The binder covers a largely hydrophobic helical face, together with its flanking loops, on a response regulatory domain-containing protein from Maribacter. All structures and binding changes described here are computed, not measured, and each outcome reflects how a structure prediction model rates the variant's interface.

Target sequence: MSMNYQLLLIEDDPIFTFLLEKGIKSVELKGEISNFLNGLTAIDHLKNEFSRENNYVIFLDLNMPVMNGWEFMDEFEKLGNTDNCLLFVLTSSAYQQDLDKLKSMPLVTDFITKPITEYNLKGIKEVVEKKFEK

Starting sequence of the 92-residue minibinder: GIREFEYEGFPTYEVPVLYVMPTSGELKLKYVIIMKVEDEDGNPRYDVKVFDANGKFVGVEVSFDKDDYEELLDFDEDPNYKAYLYILRRNQ

Modelled complex:
Amino acid sequence: MSMNYQLLLIEDDPIFTFLLEKGIKSVELKGEISNFLNGLTAIDHLKNEFSRENNYVIFLDLNMPVMNGWEFMDEFEKLGNTDNCLLFVLTSSAYQQDLDKLKSMPLVTDFITKPITEYNLKGIKEVVEKKFEK
Amino acid sequence: GIREFEYEGFPTYEVPVLYVMPTSGELKLKYVIIMKVEDEDGNPRYDVKVFDANGKFVGVEVSFDKDDYEELLDFDEDPNYKAYLYILRRNQ
Repeated sequence: MSMNYQLLLIEDDPIFTFLLEKGIKSVELKGEISNFLNGLTAIDHLKNEFSRENNYVIFLDLNMPVMNGWEFMDEFEKLGNTDNCLLFVLTSSAYQQDLDKLKSMPLVTDFITKPITEYNLKGIKEVVEKKFEK
Repeated sequence: GIREFEYEGFPTYEVPVLYVMPTSGELKLKYVIIMKVEDEDGNPRYDVKVFDANGKFVGVEVSFDKDDYEELLDFDEDPNYKAYLYILRRNQ
């Protein structure tokens, strides 16, 4: 059975999302991609479809309309056991208070300051494979 | 319009992309910088970077193969994306 992950891209900018999808392809991180324009549609999807038999890799932008990334993470934590999830936060700013907060949150696997590089994506792939490979 | 120049010895193109953010309705202008290079086997590759209207590097830095590059050229077929790539097609 191939290692296919559920890749959730939670980002309101379609140009960013297009480029992120191509970056994921270029580093050969394999998975089924679902795009969400805000935190609300993403969390509703998870509430309805979340399965402990799936492995999730979540790319979450902090700045979004309707439900931002911080609000999404509050709701995501309420889902309970998320041992089958990896959450990568994408931030446009190196504001130290935000970075310190992200470092303090156990649900956050890592954060990457935009722009996102091929090097960042290769690093993400290694973390994903190490976590979910048997 | 599209601007052509040479960067580090490679043909390079600056492409303005004007689009509407789907939820907010905000109009965005980005500059897609495409550098035409080759992989170790001589196949075309396209190094892509995106800059905002203030010249700040944003987005995702990626290397496209030919198929990905051709998909980028077709962005203007989506009414939410207005990519001004027609000059690049004529100059290939």

At the start, binder V60, V62, F64, L72 and F75 lie along the target helix that carries I15, F18 and L19, while binder D68 and E71 form salt bridges with target K22. On one side, binder G59 and E61 make backbone hydrogen bonds with target I116. On the other, binder Y19, M21 and K30 gather around target D13. Each step is compared with the parent sequence, the best design up to that point.

Step 1 introduces P22F+E71Y, and the predicted effect is negative. Binder loop residue P22 rests against target P14 and L37, whereas phenylalanine finds no stable partner. In the binder helix, Y71 keeps the contact with target F18 but cannot form the salt bridge to K22. Either loss may contribute, and neither substitution is kept.

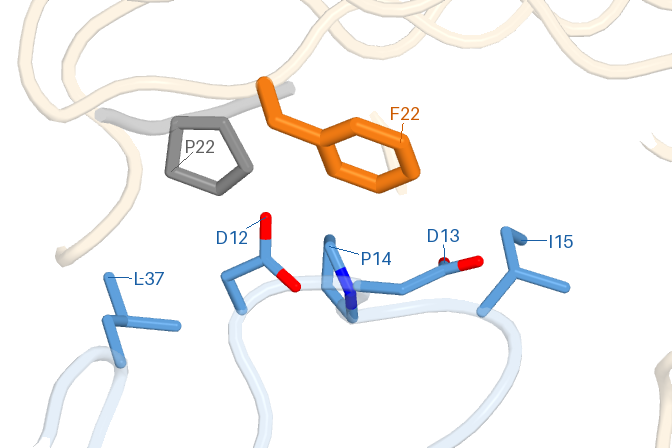
Binder P22F near target D13, P14 and L37, with the old side chain in gray, the new one in orange and target residues in blue. Throughout, dashed lines are the polar contacts of just the one model drawn; a bond that most other predictions lack is treated as absent in the text.

Step 2, M21H, is expected to make little difference. On the binder's second strand, methionine contacts target D12 and D13; histidine contacts D12 and P65 and hydrogen bonds to the L37 backbone. New polar contacts appear elsewhere, but binder Y19 loses its hold on target D13 and I15. Gains and losses may cancel, and M21 stays.

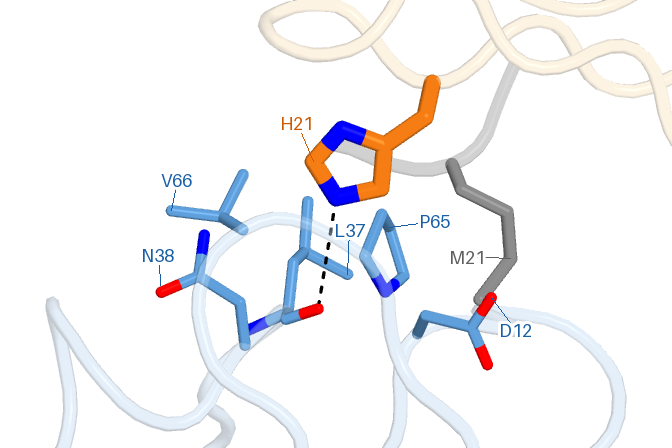
Binder M21H near target D12, L37 and P65, with the old binder superimposed on the new pose.

In step 3, D76L is expected to help. Neither side chain at this helical position makes a steady target contact, so the benefit appears indirect. Binder F75 gains target P14 and binder Y81 gains target I15, while binder E71 loses target F18. Removing a charge beside a nonpolar patch may let the helix settle more favorably. D76L enters the parent sequence.

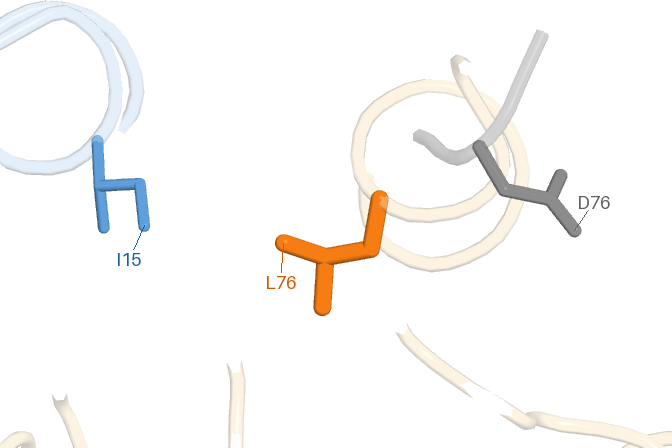
Binder D76L near target I15, with the old binder superimposed on the new pose.

For V58E, in step 4, the predicted effect is neutral. Valine and glutamate both only graze target P115 from a binder loop, and no other contacts change, which suggests a peripheral position. The parent sequence keeps V58.

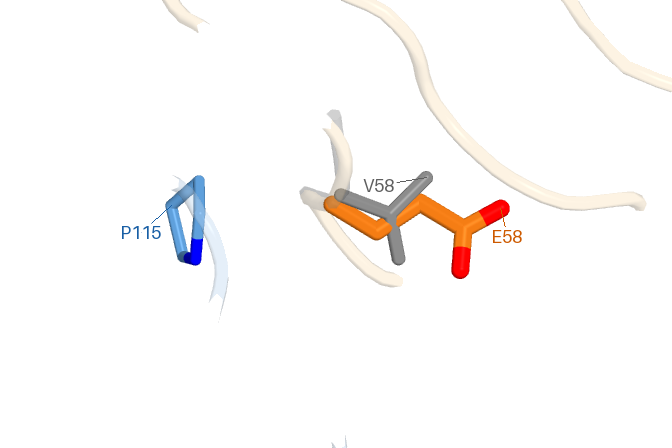
Binder V58E beside target P115.

Step 5 makes the substitution P79L, with a positive predicted effect. Proline at this position in the binder helix has no lasting target contact, whereas leucine reaches target P14 and I15, taking over from binder Y81. Binder L76 now also meets target I15, and binder E61 meets target T117, though binder S24 leaves target P65. An aliphatic side chain plausibly suits the nonpolar start of the target helix, and removing proline may also favor the binder's own helix. P79L is carried forward.

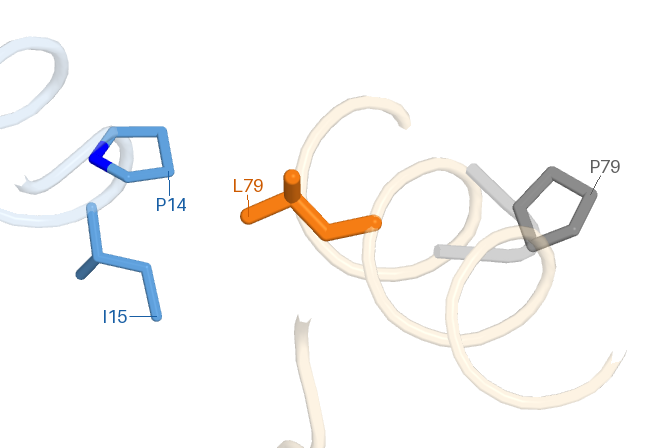
Binder P79L near target P14 and I15, with the old binder superimposed on the new pose.

L76Y, in step 6, is expected to hurt. Tyrosine touches target I15 just as leucine does, and binder K30 gains a contact with the same residue, so the contacts do not explain the decline. L76 is retained.

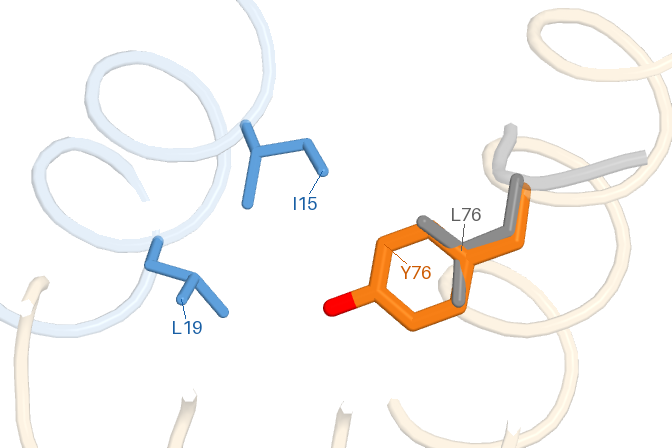
Binder L76Y near target I15 and L19.

Step 7 combines G59A+F75Y, and predicted binding is essentially unchanged. Binder A59 preserves the hydrogen bond to target I116, as befits an interaction between backbones. Binder Y75 still lies against target P14 and F18, giving up I15 while adding a hydrogen bond to the P14 backbone. The pair seems tolerated but is not adopted.

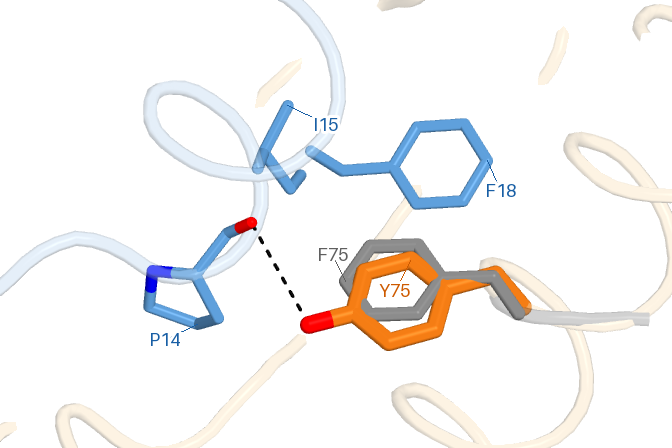
Binder F75Y with target P14, I15 and F18.

The predicted effect of L79Y, in step 8, is negative. Leucine contacts both P14 and I15 of the target, but tyrosine holds only P14. Taken with the result for proline, this suggests that the position rewards a side chain shaped to fit against both residues. The parent sequence keeps L79.

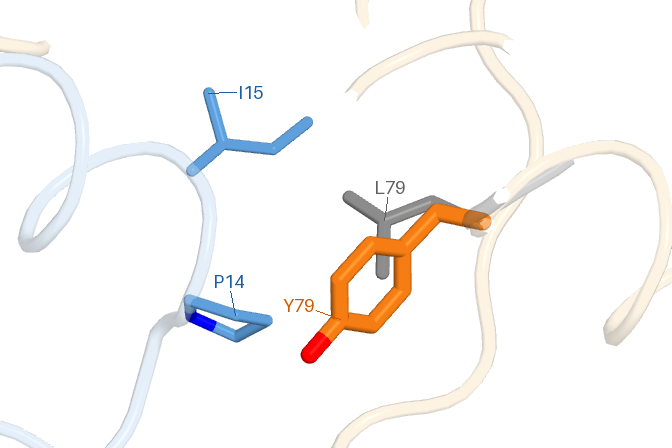
Binder L79Y with target P14 and I15.

Step 9, E71R, is expected neither to help nor to hurt. Reversing this charge on the binder helix removes the salt bridge to target K22 and leaves only a glancing contact with F18. That bridge therefore seems dispensable in this background, which cautions against blaming it alone for step 1. E71 stays.

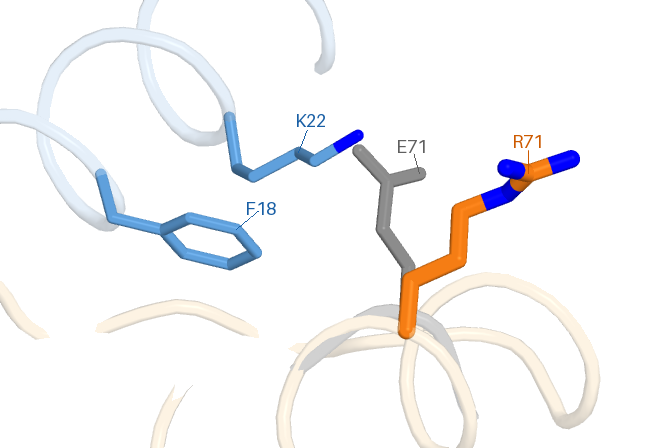
Binder E71R near target F18 and K22.

With D68L+L72R, in step 10, the predicted effect is strongly negative. Binder L68 loses the salt bridge to target K22 and scarcely reaches it, while binder R72 remains against target F18. Binder V62 also loses target L19 and K22, and binder F75 loses target I15. A charged group within the hydrophobic contact area is a plausible cause, but neither substitution is tested alone. Both are discarded.

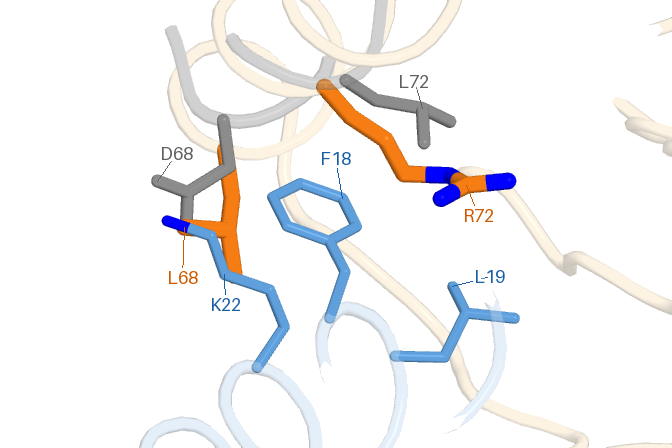
Binder D68L+L72R near target F18, L19 and K22.

Step 11 introduces V62Q, which is expected to hurt greatly. In the parent sequence, this valine on the fifth strand sits against target L19 and K22. The variant cannot be placed on the target with confidence, so its contacts are unknown. A longer, polar side chain may fit poorly where the strand approaches the target helix. V62 is retained.

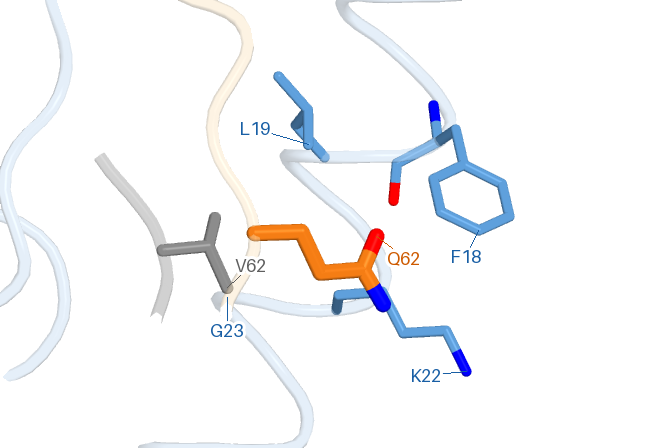
Binder V62Q near target L19, K22 and G23, with the variant superimposed on the earlier design's pose.

In step 12, L72F has a neutral predicted effect. Leucine contacts target F18, and the larger ring extends to L19 as well, while binder V62 loses target K22. This helical position appears to accept either hydrophobic residue without profiting from extra bulk. The parent sequence is unchanged.

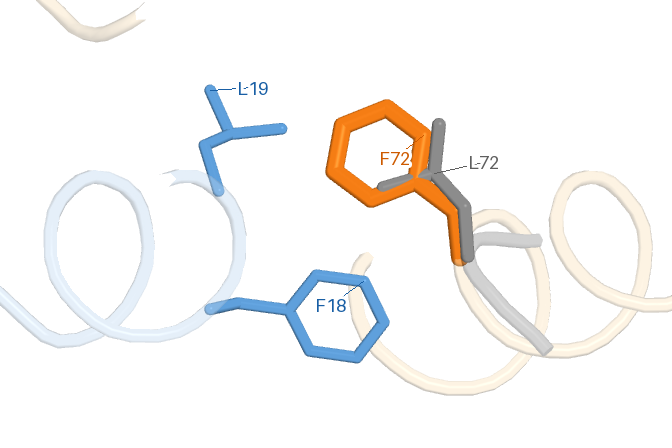
Binder L72F with target F18 and L19.

V17F follows in step 13, and its predicted effect is negative. Both side chains reach target I15 from the binder's second strand, and binder D68 no longer lies against target K22. The contacts offer little explanation, although the ring may crowd the space around target I15. V17 stays.

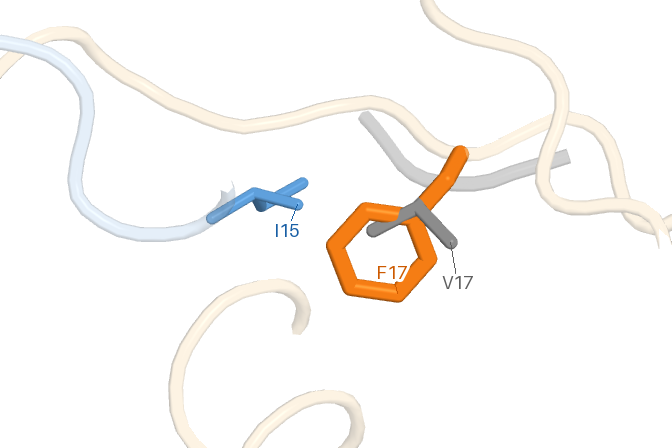
Binder V17F beside target I15.

No appreciable change is predicted for K66E in step 14. Neither lysine nor glutamate at this position in the binder helix engages the target steadily, which probably explains why the charge matters little. The substitution is not kept.

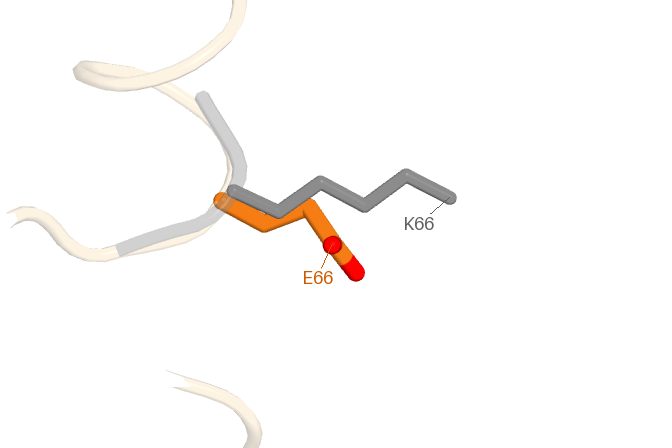
Binder K66E, with no target residue near enough to be shown.

Step 15 pairs V48I+D68E, for a neutral predicted effect. On the fourth strand, binder I48 makes full contact with target L19, which valine only brushes. Binder E68 loses the salt bridge to target K22 despite keeping its charge, and binder V62 loses target L19 and K22. The added packing may offset these losses, or they may simply cost little. Neither substitution is adopted.

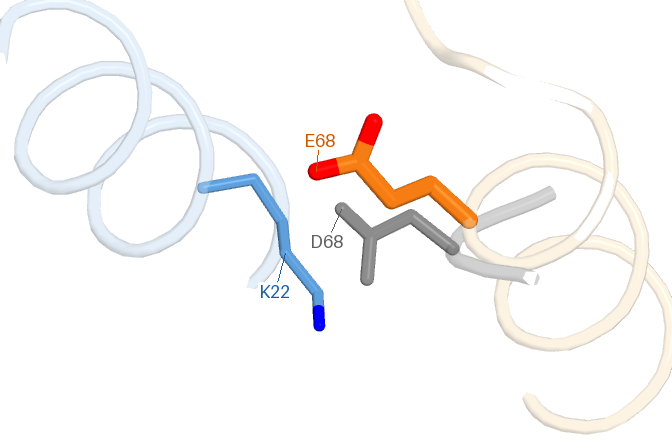
Binder D68E near target K22.

In step 16, T23I+F57P is expected to help. Binder T23 touches only target P65, whereas isoleucine spans L37 and P65. In a separate binder loop, P57 keeps the contact that phenylalanine makes with target P115, and binder E61 now meets P115 too. Broader nonpolar coverage by isoleucine and a loop stiffened by proline are both plausible reasons, and their contributions cannot be separated. Both substitutions join the parent sequence.

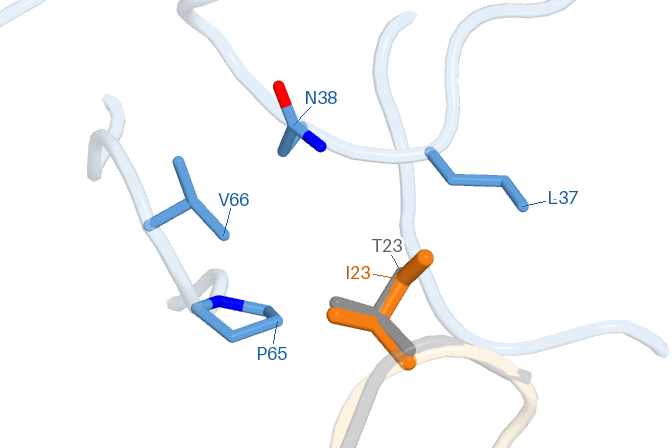
Binder T23I with target L37, N38, P65 and V66.

Step 17, V17A, leaves predicted binding about level. Alanine hardly reaches target I15, which valine contacts, and binder V62 loses target L19, K22 and G23. The contacts do not explain why this costs so little. Alongside step 13, the result suggests that binder position 17 tolerates shrinking better than enlargement. V17 is retained.

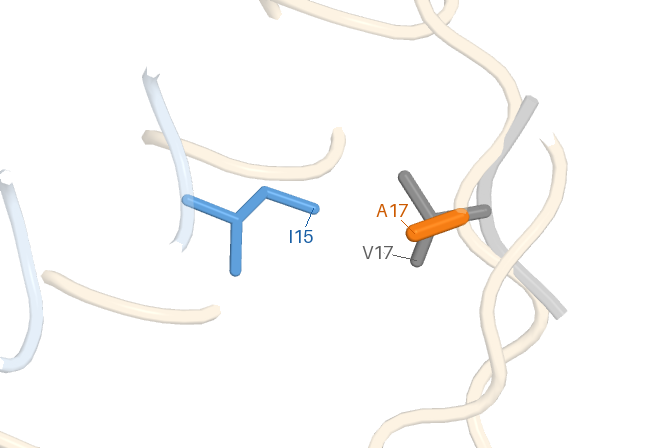
Binder V17A beside target I15.

Step 18 applies L72F to the updated parent sequence, and the predicted effect is again neutral. The ring adds target L19 to the existing F18 contact, but binder V62 loses target K22 and G23, and binder F64 loses target F18. As in step 12, the larger residue seems to gain contact at its neighbors' expense, and L72 stays.

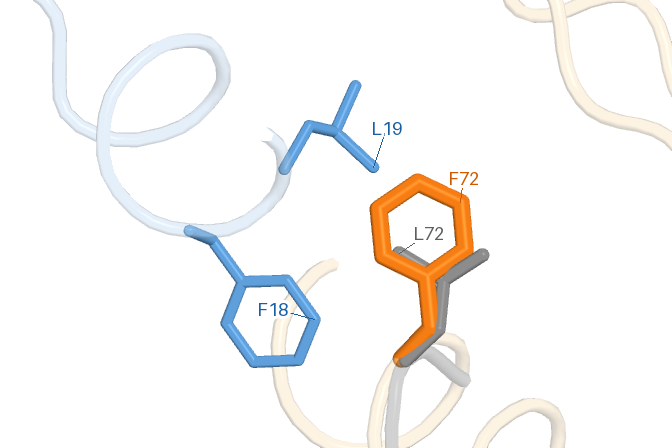
Binder L72F near target F18 and L19.

The best design overall is that of step 16, which carries T23I+F57P+D76L+P79L. Relative to the start, the predicted effect is strongly positive, and the interface is modelled with confidence.

Final sequence: GIREFEYEGFPTYEVPVLYVMPISGELKLKYVIIMKVEDEDGNPRYDVKVFDANGKPVGVEVSFDKDDYEELLDFLEDLNYKAYLYILRRNQ

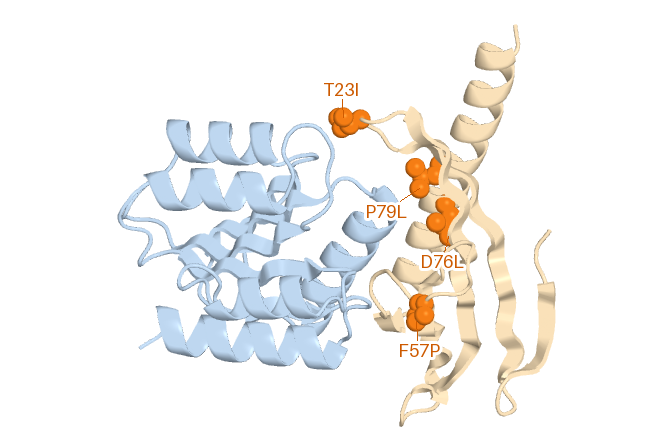
The whole final complex, with the target in pale blue, the binder in pale orange and side chains that differ from the start as orange spheres.

For this target, the predictions favor a binder that covers the helix from P14 to G23 with well-fitted hydrophobic side chains. Binder V60, V62, F64 and L72 cover the region around target F18 and L19, with leucine or phenylalanine acceptable at position 72. Binder F75, L76 and L79 extend that coverage to target P14 and I15, and leucine is the best residue tried at both 76 and 79. At the edges, binder I23 and P57 are favored as a pair, the former against target L37 and P65 and the latter against P115. The best design also retains backbone hydrogen bonds from binder G59 and E61 to target I116, and polar contacts from binder Y19 and K30 to target D13, although no step isolates their value.

The predictions disfavor glutamine at binder position 62 and the combination D68L+L72R most strongly, and both bring a polar group into the hydrophobic center. They also disfavor P22F+E71Y, phenylalanine at position 17 and tyrosine at 76 or 79. Charge changes at binder positions 58, 66 and 71 have little predicted effect, so the fit of nonpolar side chains along the target helix appears to deserve priority over peripheral charges.